# Interface substitutions in a minibinder against a putative transcriptional regulator

Target, a putative transcriptional regulator: MENREENLVKKTCRELGITQKELAKKIGVPNGTVNRWASTDDIPKMTVLALKLLMENRELKTGIEYITKGFSIFSKHQQKATV

Starting binder: SKAMMKIAKEYKENKEGMDSMFEDGSAESMKAQIKKMAKVTKDPKIKKAAEELLKEIEEAEKNGEISDKKMAKFLLRGIDVHNALMAAFEKAAQ

This is the structural model for those sequences.
């Protein structure tokens, strides 16, 4: 059974807190390109690597921010399944 | 105006070039797009950033095969140059 993995574009948008339109602007491609990647899961290798690094770099920079900010915010909104 | 129309055309063409670079994924396509950005910008800081990135890619090629991780880091810097160029185009259009 395959993992039910989320499409990488959708995962990237969720983790960065941006829409697919905003992702397209962020990486400099037309909206249709990102929409196609999200719907077909046919994502070029270089794009896969770039998206993973974008998420990794944000996680490293904002990890401390999430921990500090999360104690005050998550304690108020714990029931929203803040994964 | 004619100047604003030229800026809009360059804006669109650069986004299409970035799309092609992502689809192709080779060092050659990345270098080609970076050279284009260095040529079209009138901002010396952006031009310098593009030329430095191009030199680093060329040096990495001389040292052998570029690892996937290093290629992706070059791509992210290429995105930074692109974003700076787009911001400069948007400012010039105001």
């Amino acid at each position: 059974m395959e993992n039910r993995e989320e499409n990488l574009v959708k995962k990237t948008c969720r983790e960065l807190g941006i829409t697919q339109k905003e992702l397209a602007k962020k990486i400099g491609v037309p909206n249709g390109t990102v929409n196609r990647w999200a719907s077909t899961d046919d994502i070029p290798k270089m794009t896969v690597l770039a998206l993973k690094l974008l998420m990794e770099n944000r996680e490293l920079k904002t990890g401390i921010e999430y921990i500090t900010k999360g104690f005050s915010i998550f304690s108020k909104h714990q029931q929203k399944a803040t994964v | 105006s004619k100047a604003m129309m030229k800026i809009a055309k360059e804006y669109k063409e650069n986004k299409e070039g970035m799309d092609s670079m992502f689809e192709d994924g080779s060092a050659e396509s990345m270098k080609a797009q970076i050279k284009k950005m260095a040529k079209v910008t009138k901002d010396p800081k952006i031009k310098k950033a593009a030329e430095e990135l191009l030199k680093e890619i060329e040096e990495a090629e001389k040292n052998g095969e570029i690892s996937d991780k290093k290629m992706a880091k070059f791509l992210l810097r290429g995105i930074d140059v692109h974003n700076a160029l787009m911001a400069a185009f948007e400012k010039a259009a105001q």

All structures and effects described here were computed, not measured, and may not reflect real binding.

## Binder helix 4 at the target backbone

The predicted annotation for N83Q was affinity-neutral. On binder helix 4, N83 hydrogen-bonded to the backbone of target K26. The longer glutamine reached the backbones of both target K25 and K26, and binder K15 gained packing against target P30. The extra contacts brought no evident benefit, and the starting design remained the incumbent.

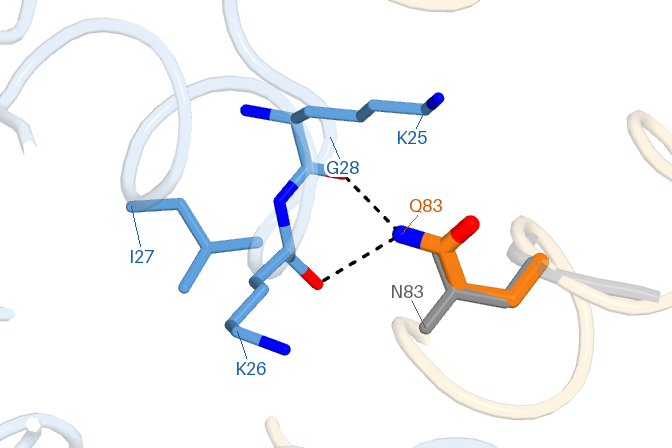
N83Q near target K25, K26, I27 and G28, with the old binder overlaid on the new pose, the old side chain gray, the new one orange and target residues blue. Each close-up shows one of several predicted models, with close polar atoms joined by dashes; only those that persist from model to model count as bonds in the text.

## The hydrophobic patch and its polar flanks

The F22L+A72D mutant's predicted affinity sank far below the incumbent's. Binder F22, on helix 1, had rested against target I27, V29, W37 and T47, and binder A72, on helix 4, against target L49 and L53. The mutant could not be placed reliably. Losing the ring and setting a carboxylate beside two leucines were both plausible costs.

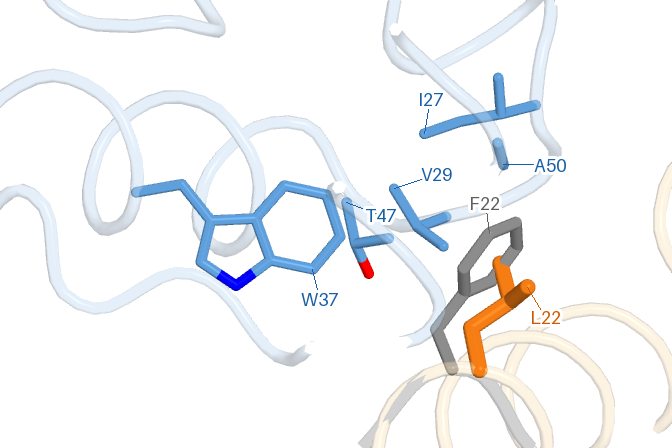
F22L overlaid on the earlier pose, with target I27, V29, W37, T47 and A50.

The binder with F22Y+E90Y was a weaker predicted hit than the incumbent. Tyrosine added a hydroxyl to the ring at binder position 22, whose largely nonpolar surroundings may have suited it poorly. Binder E90, on helix 4, had only grazed target K25. No dependable complex emerged, and the two effects could not be separated.

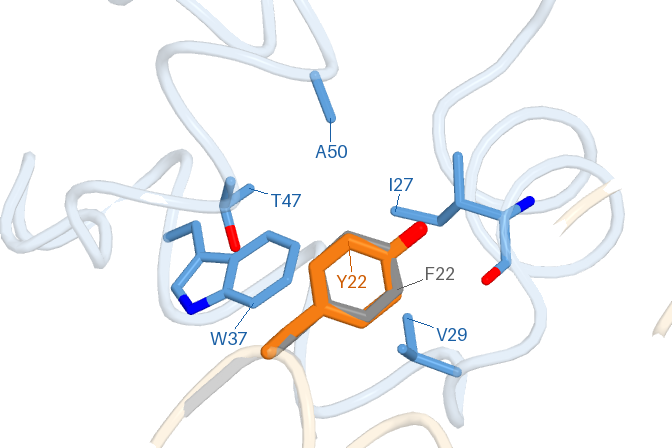
F22Y overlaid on the earlier pose, with target I27, V29, W37, T47 and A50.

Benchmarked against the incumbent, M71Q+I79F ranked lower for predicted binding. On binder helix 4, M71 had contacted target M46, and I79 target I27. The mutant's placement was uncertain, but the amide may have weakened a nonpolar contact, or the ring may have crowded target I27.

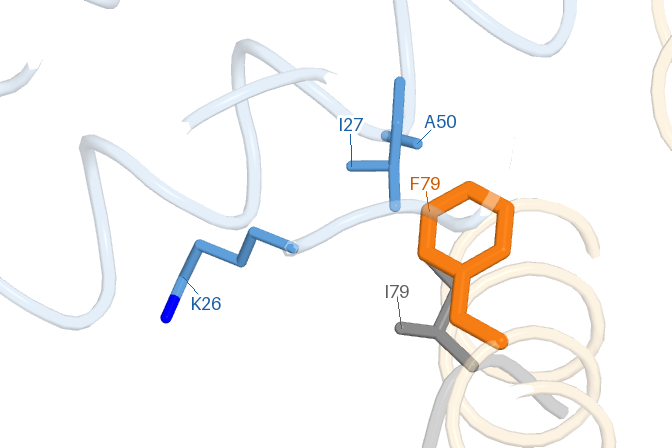
I79F beside target K26, I27 and A50.

For E23A+D68E, the computed verdict was an impaired binder. Binder E23, on helix 1, had formed a salt bridge with target R36 and a hydrogen bond to target W37, neither possible for an alanine side chain. Binder D68, on helix 4, had paired with target K45 and leaned on target L49; glutamate kept the charge but lengthened its reach. Either change could have mattered, and no trustworthy pose was obtained.

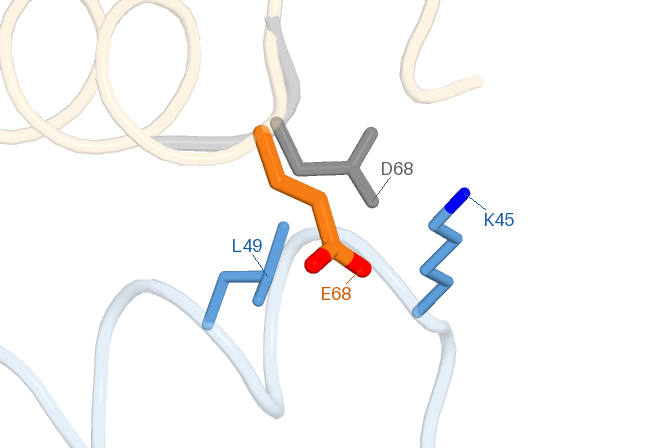
D68E overlaid on the earlier pose, with target K45 and L49.

The predicted annotation for D19W+F22L was strongly affinity-reducing. Binder D19, on helix 1, had lain against target V29, P30 and T33, hydrogen-bonding to the last. Tryptophan replaced this small acceptor with a bulky ring, while leucine removed aromatic surface nearby. Both may have hurt, though the new geometry was unresolved.

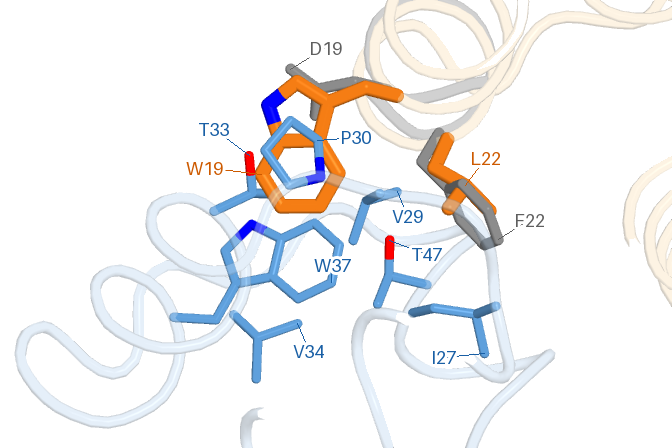
F22L and D19W overlaid on the earlier pose, with target I27, V29, P30, T33, V34, W37 and T47.

The M18K+F22Y mutant's expected affinity fell far below the incumbent's. Binder M18, on helix 1, had only brushed target I27, G28 and V29. No convincing pose was found. The loss exceeded that of the other mutant containing F22Y, suggesting, without isolating it, a cost from lysine beside this uncharged stretch.

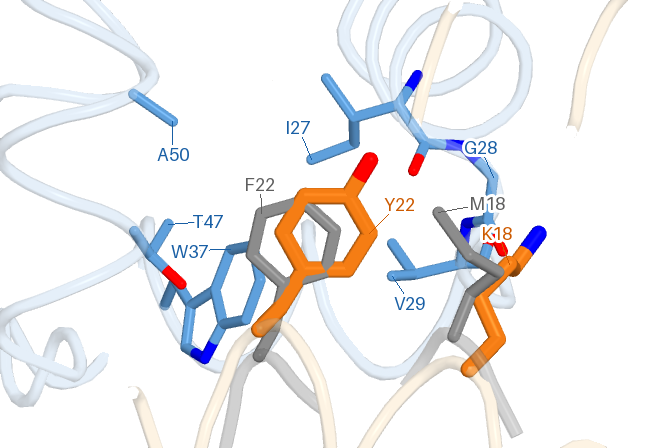
F22Y and M18K overlaid on the earlier pose, with target I27, G28, V29, W37, T47 and A50.

The binder with D68I+N83E was a much weaker predicted hit. Isoleucine could not keep the salt bridge to target K45, and glutamate lacked the amide that may have donated the hydrogen bond to the backbone of target K26. Without a reliable complex, both explanations remained inferences.

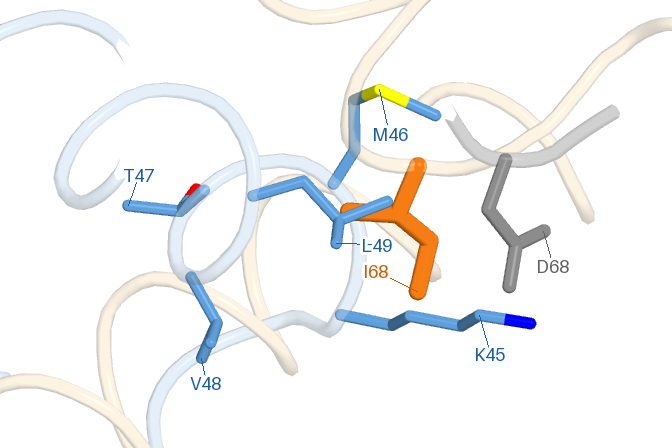
D68I overlaid on the earlier pose, with target K45, M46, T47, V48 and L49.

Against the incumbent, F22S+A72F ranked far lower for predicted binding. Serine removed most of the nonpolar surface at binder position 22, and phenylalanine added bulk where a methyl group had met target L49 and L53. A cavity, a clash or both may have resulted, but the binding mode was undetermined. The starting design stayed the incumbent.

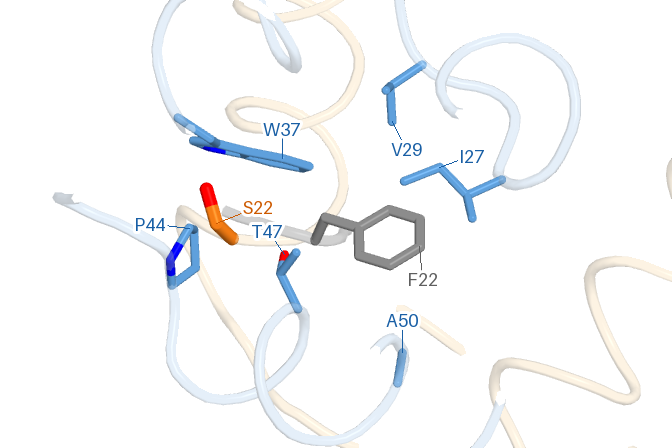
F22S overlaid on the earlier pose, with target I27, V29, W37, P44, T47 and A50.

## The target's G28–P30 loop and leucine-rich helix

For A8E+K15Q, the computed verdict was an improved binder. Both positions lay on binder helix 1, and position 8 made no persistent target contact before or after. Whereas K15 had skimmed target G28, V29 and P30, Q15 packed against the latter two and hydrogen-bonded to the V29 backbone. An amide suits exposed loop backbone, making Q15 the likelier contributor, although it was not tested alone. This mutant became the incumbent.

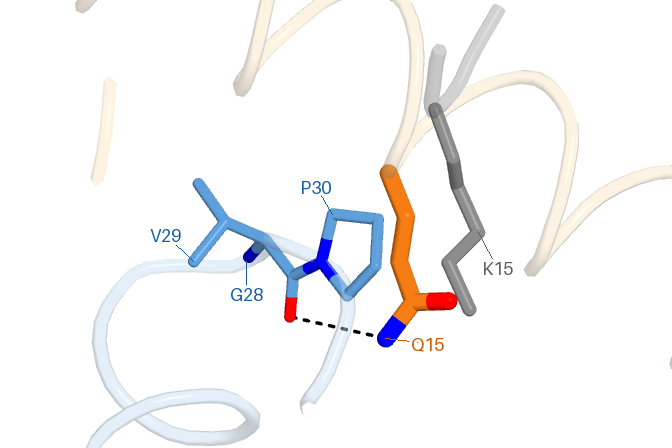
K15Q beside target G28, V29 and P30.

The predicted annotation for L76V was affinity-neutral. On binder helix 4, L76 had contacted target L53 and L54, whereas the shorter valine met target A50 and L53. One nonpolar contact apparently compensated for another, and the incumbent kept L76.

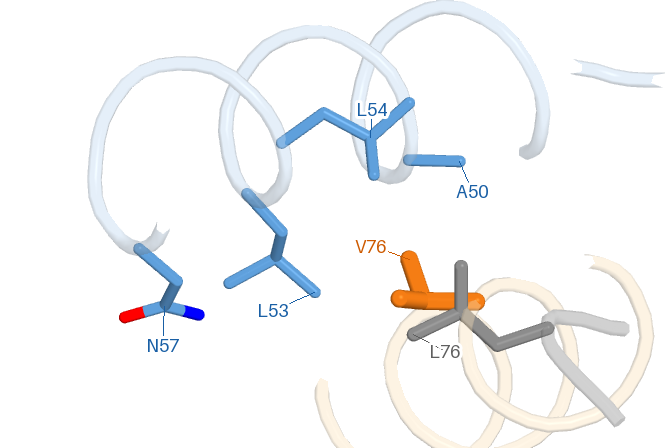
L76V beside target A50, L53, L54 and N57.

The M18L mutant's predicted affinity dropped far below the incumbent's. Binder M18 had by then settled against target G28, and the mutant yielded no credible pose. So small a contact did not explain so large a loss. Flexible, unbranched methionine may have fitted the loop, or supported the binder's fold, as leucine could not.

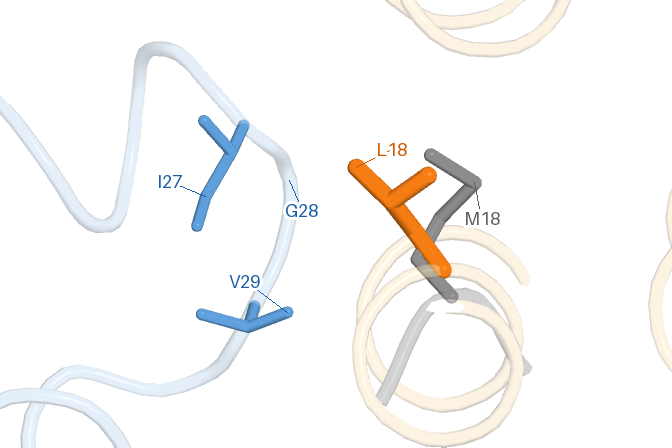
M18L overlaid on the earlier pose, with target I27, G28 and V29.

The binder with Q15Y+D68N was a weaker predicted hit than the incumbent. Binder Y15 lay against target G28 and V29 but lost glutamine's backbone hydrogen bond and its packing against target P30. Neutral binder N68 lost the salt bridge to target K45 and made only glancing contact with target M46 and L49. Either loss could have contributed, and neither substitution was kept.

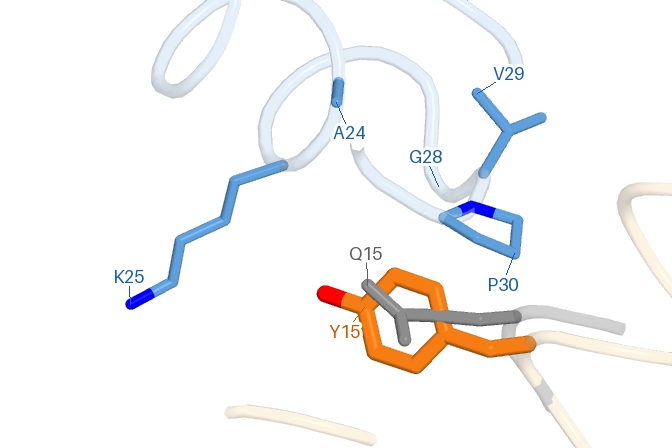
Q15Y beside target A24, K25, G28, V29 and P30.

## The surfaces around target I27 and R36

Benchmarked against the incumbent, I79T ranked higher for predicted binding. Both residues packed against target I27, so the contacts alone did not explain the gain. A smaller, more polar side chain may have sat more comfortably near the target backbone. I79T joined A8E+K15Q in the incumbent.

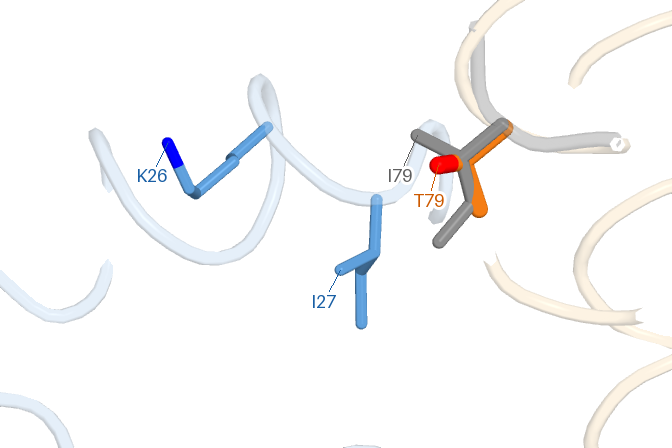
I79T near target K26 and I27, with the old binder overlaid on the new pose.

For E23Q+T79S, the computed verdict was an improved binder. Binder S79 kept the packing against target I27 and added a hydrogen bond to its backbone. Binder E23, no longer in a salt bridge, had only grazed target R36 and P44, and Q23 touched these and target W37 just as lightly. Elsewhere, binder K69 gained contact with target L53, and binder N83 a hydrogen bond to the backbone of target K25. Serine offered the clearer rationale, but its share was not isolated. Both substitutions were carried forward.

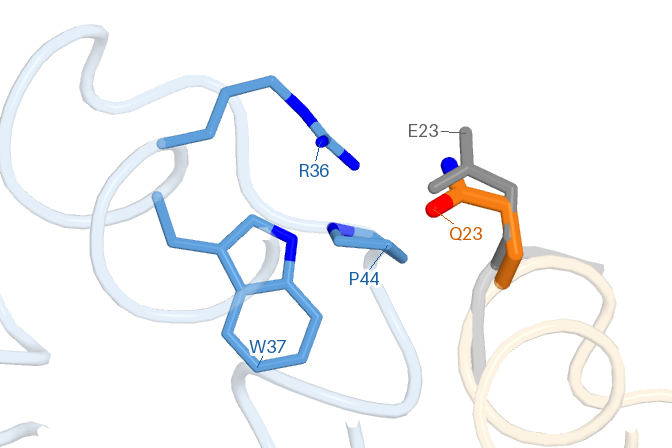
E23Q beside target R36, W37 and P44.

The predicted annotation for S79I was strongly affinity-reducing. Isoleucine still met target I27 but had no hydroxyl to bond with its backbone. Binder F22 gained packing against target W37 while losing a backbone hydrogen bond to target T47, and binder K69 and K73 both lost contact with target L53. Bulk at position 79 therefore seemed to shift the wider interface, consistent with the earlier gain from threonine. S79 was retained.

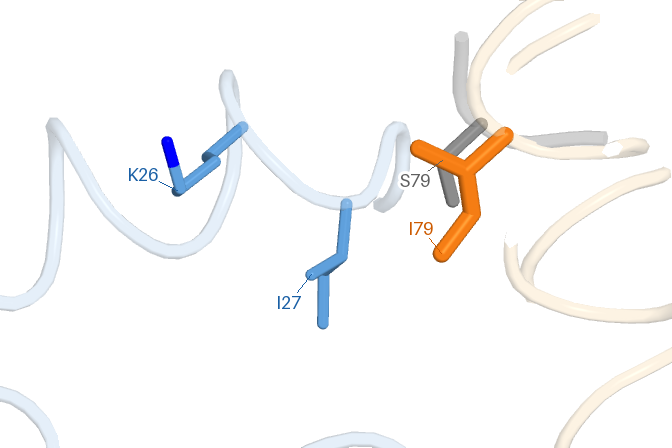
S79I beside target K26 and I27.

## The interface as a whole

The best design carried A8E+K15Q+E23Q+I79S. It ranked far above the starting binder for predicted binding, and its interface was modelled with confidence.

Final binder: SKAMMKIEKEYKENQEGMDSMFQDGSAESMKAQIKKMAKVTKDPKIKKAAEELLKEIEEAEKNGEISDKKMAKFLLRGSDVHNALMAAFEKAAQ

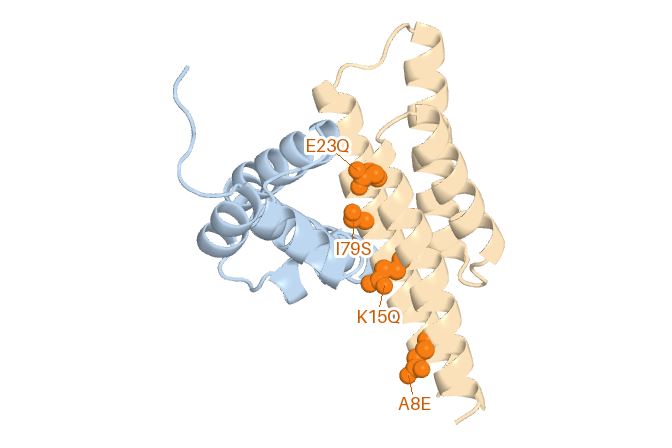
The final complex, with the target pale blue, the binder pale orange and side chains that differ from the start as orange spheres.

The predictions favored a binder that combined nonpolar packing with hydrogen bonds to the target backbone. On binder helix 1, this meant an amide at position 15 for the backbone of target V29, methionine at 18, a small acceptor at 19 for target T33, and phenylalanine at 22 against target I27, V29 and T47. On binder helix 4, it meant a small hydroxyl-bearing residue at 79 and either amide at 83, bonding to the backbone of target K25 to I27, with binder H82 against target G28. Binder D68, M71, A72, L75 and L76 covered target M46, L49, A50, L53 and L54, flanked by binder K69 and K73, and valine was tolerated at 76.

The clearest choices to avoid were leucine at binder position 18 and isoleucine at 79. On the weaker evidence of paired substitutions, the predictions also disfavored replacing binder F22 or D68, placing aromatics at 15, 19 or 79, making 71 polar, and adding charge or bulk at 72.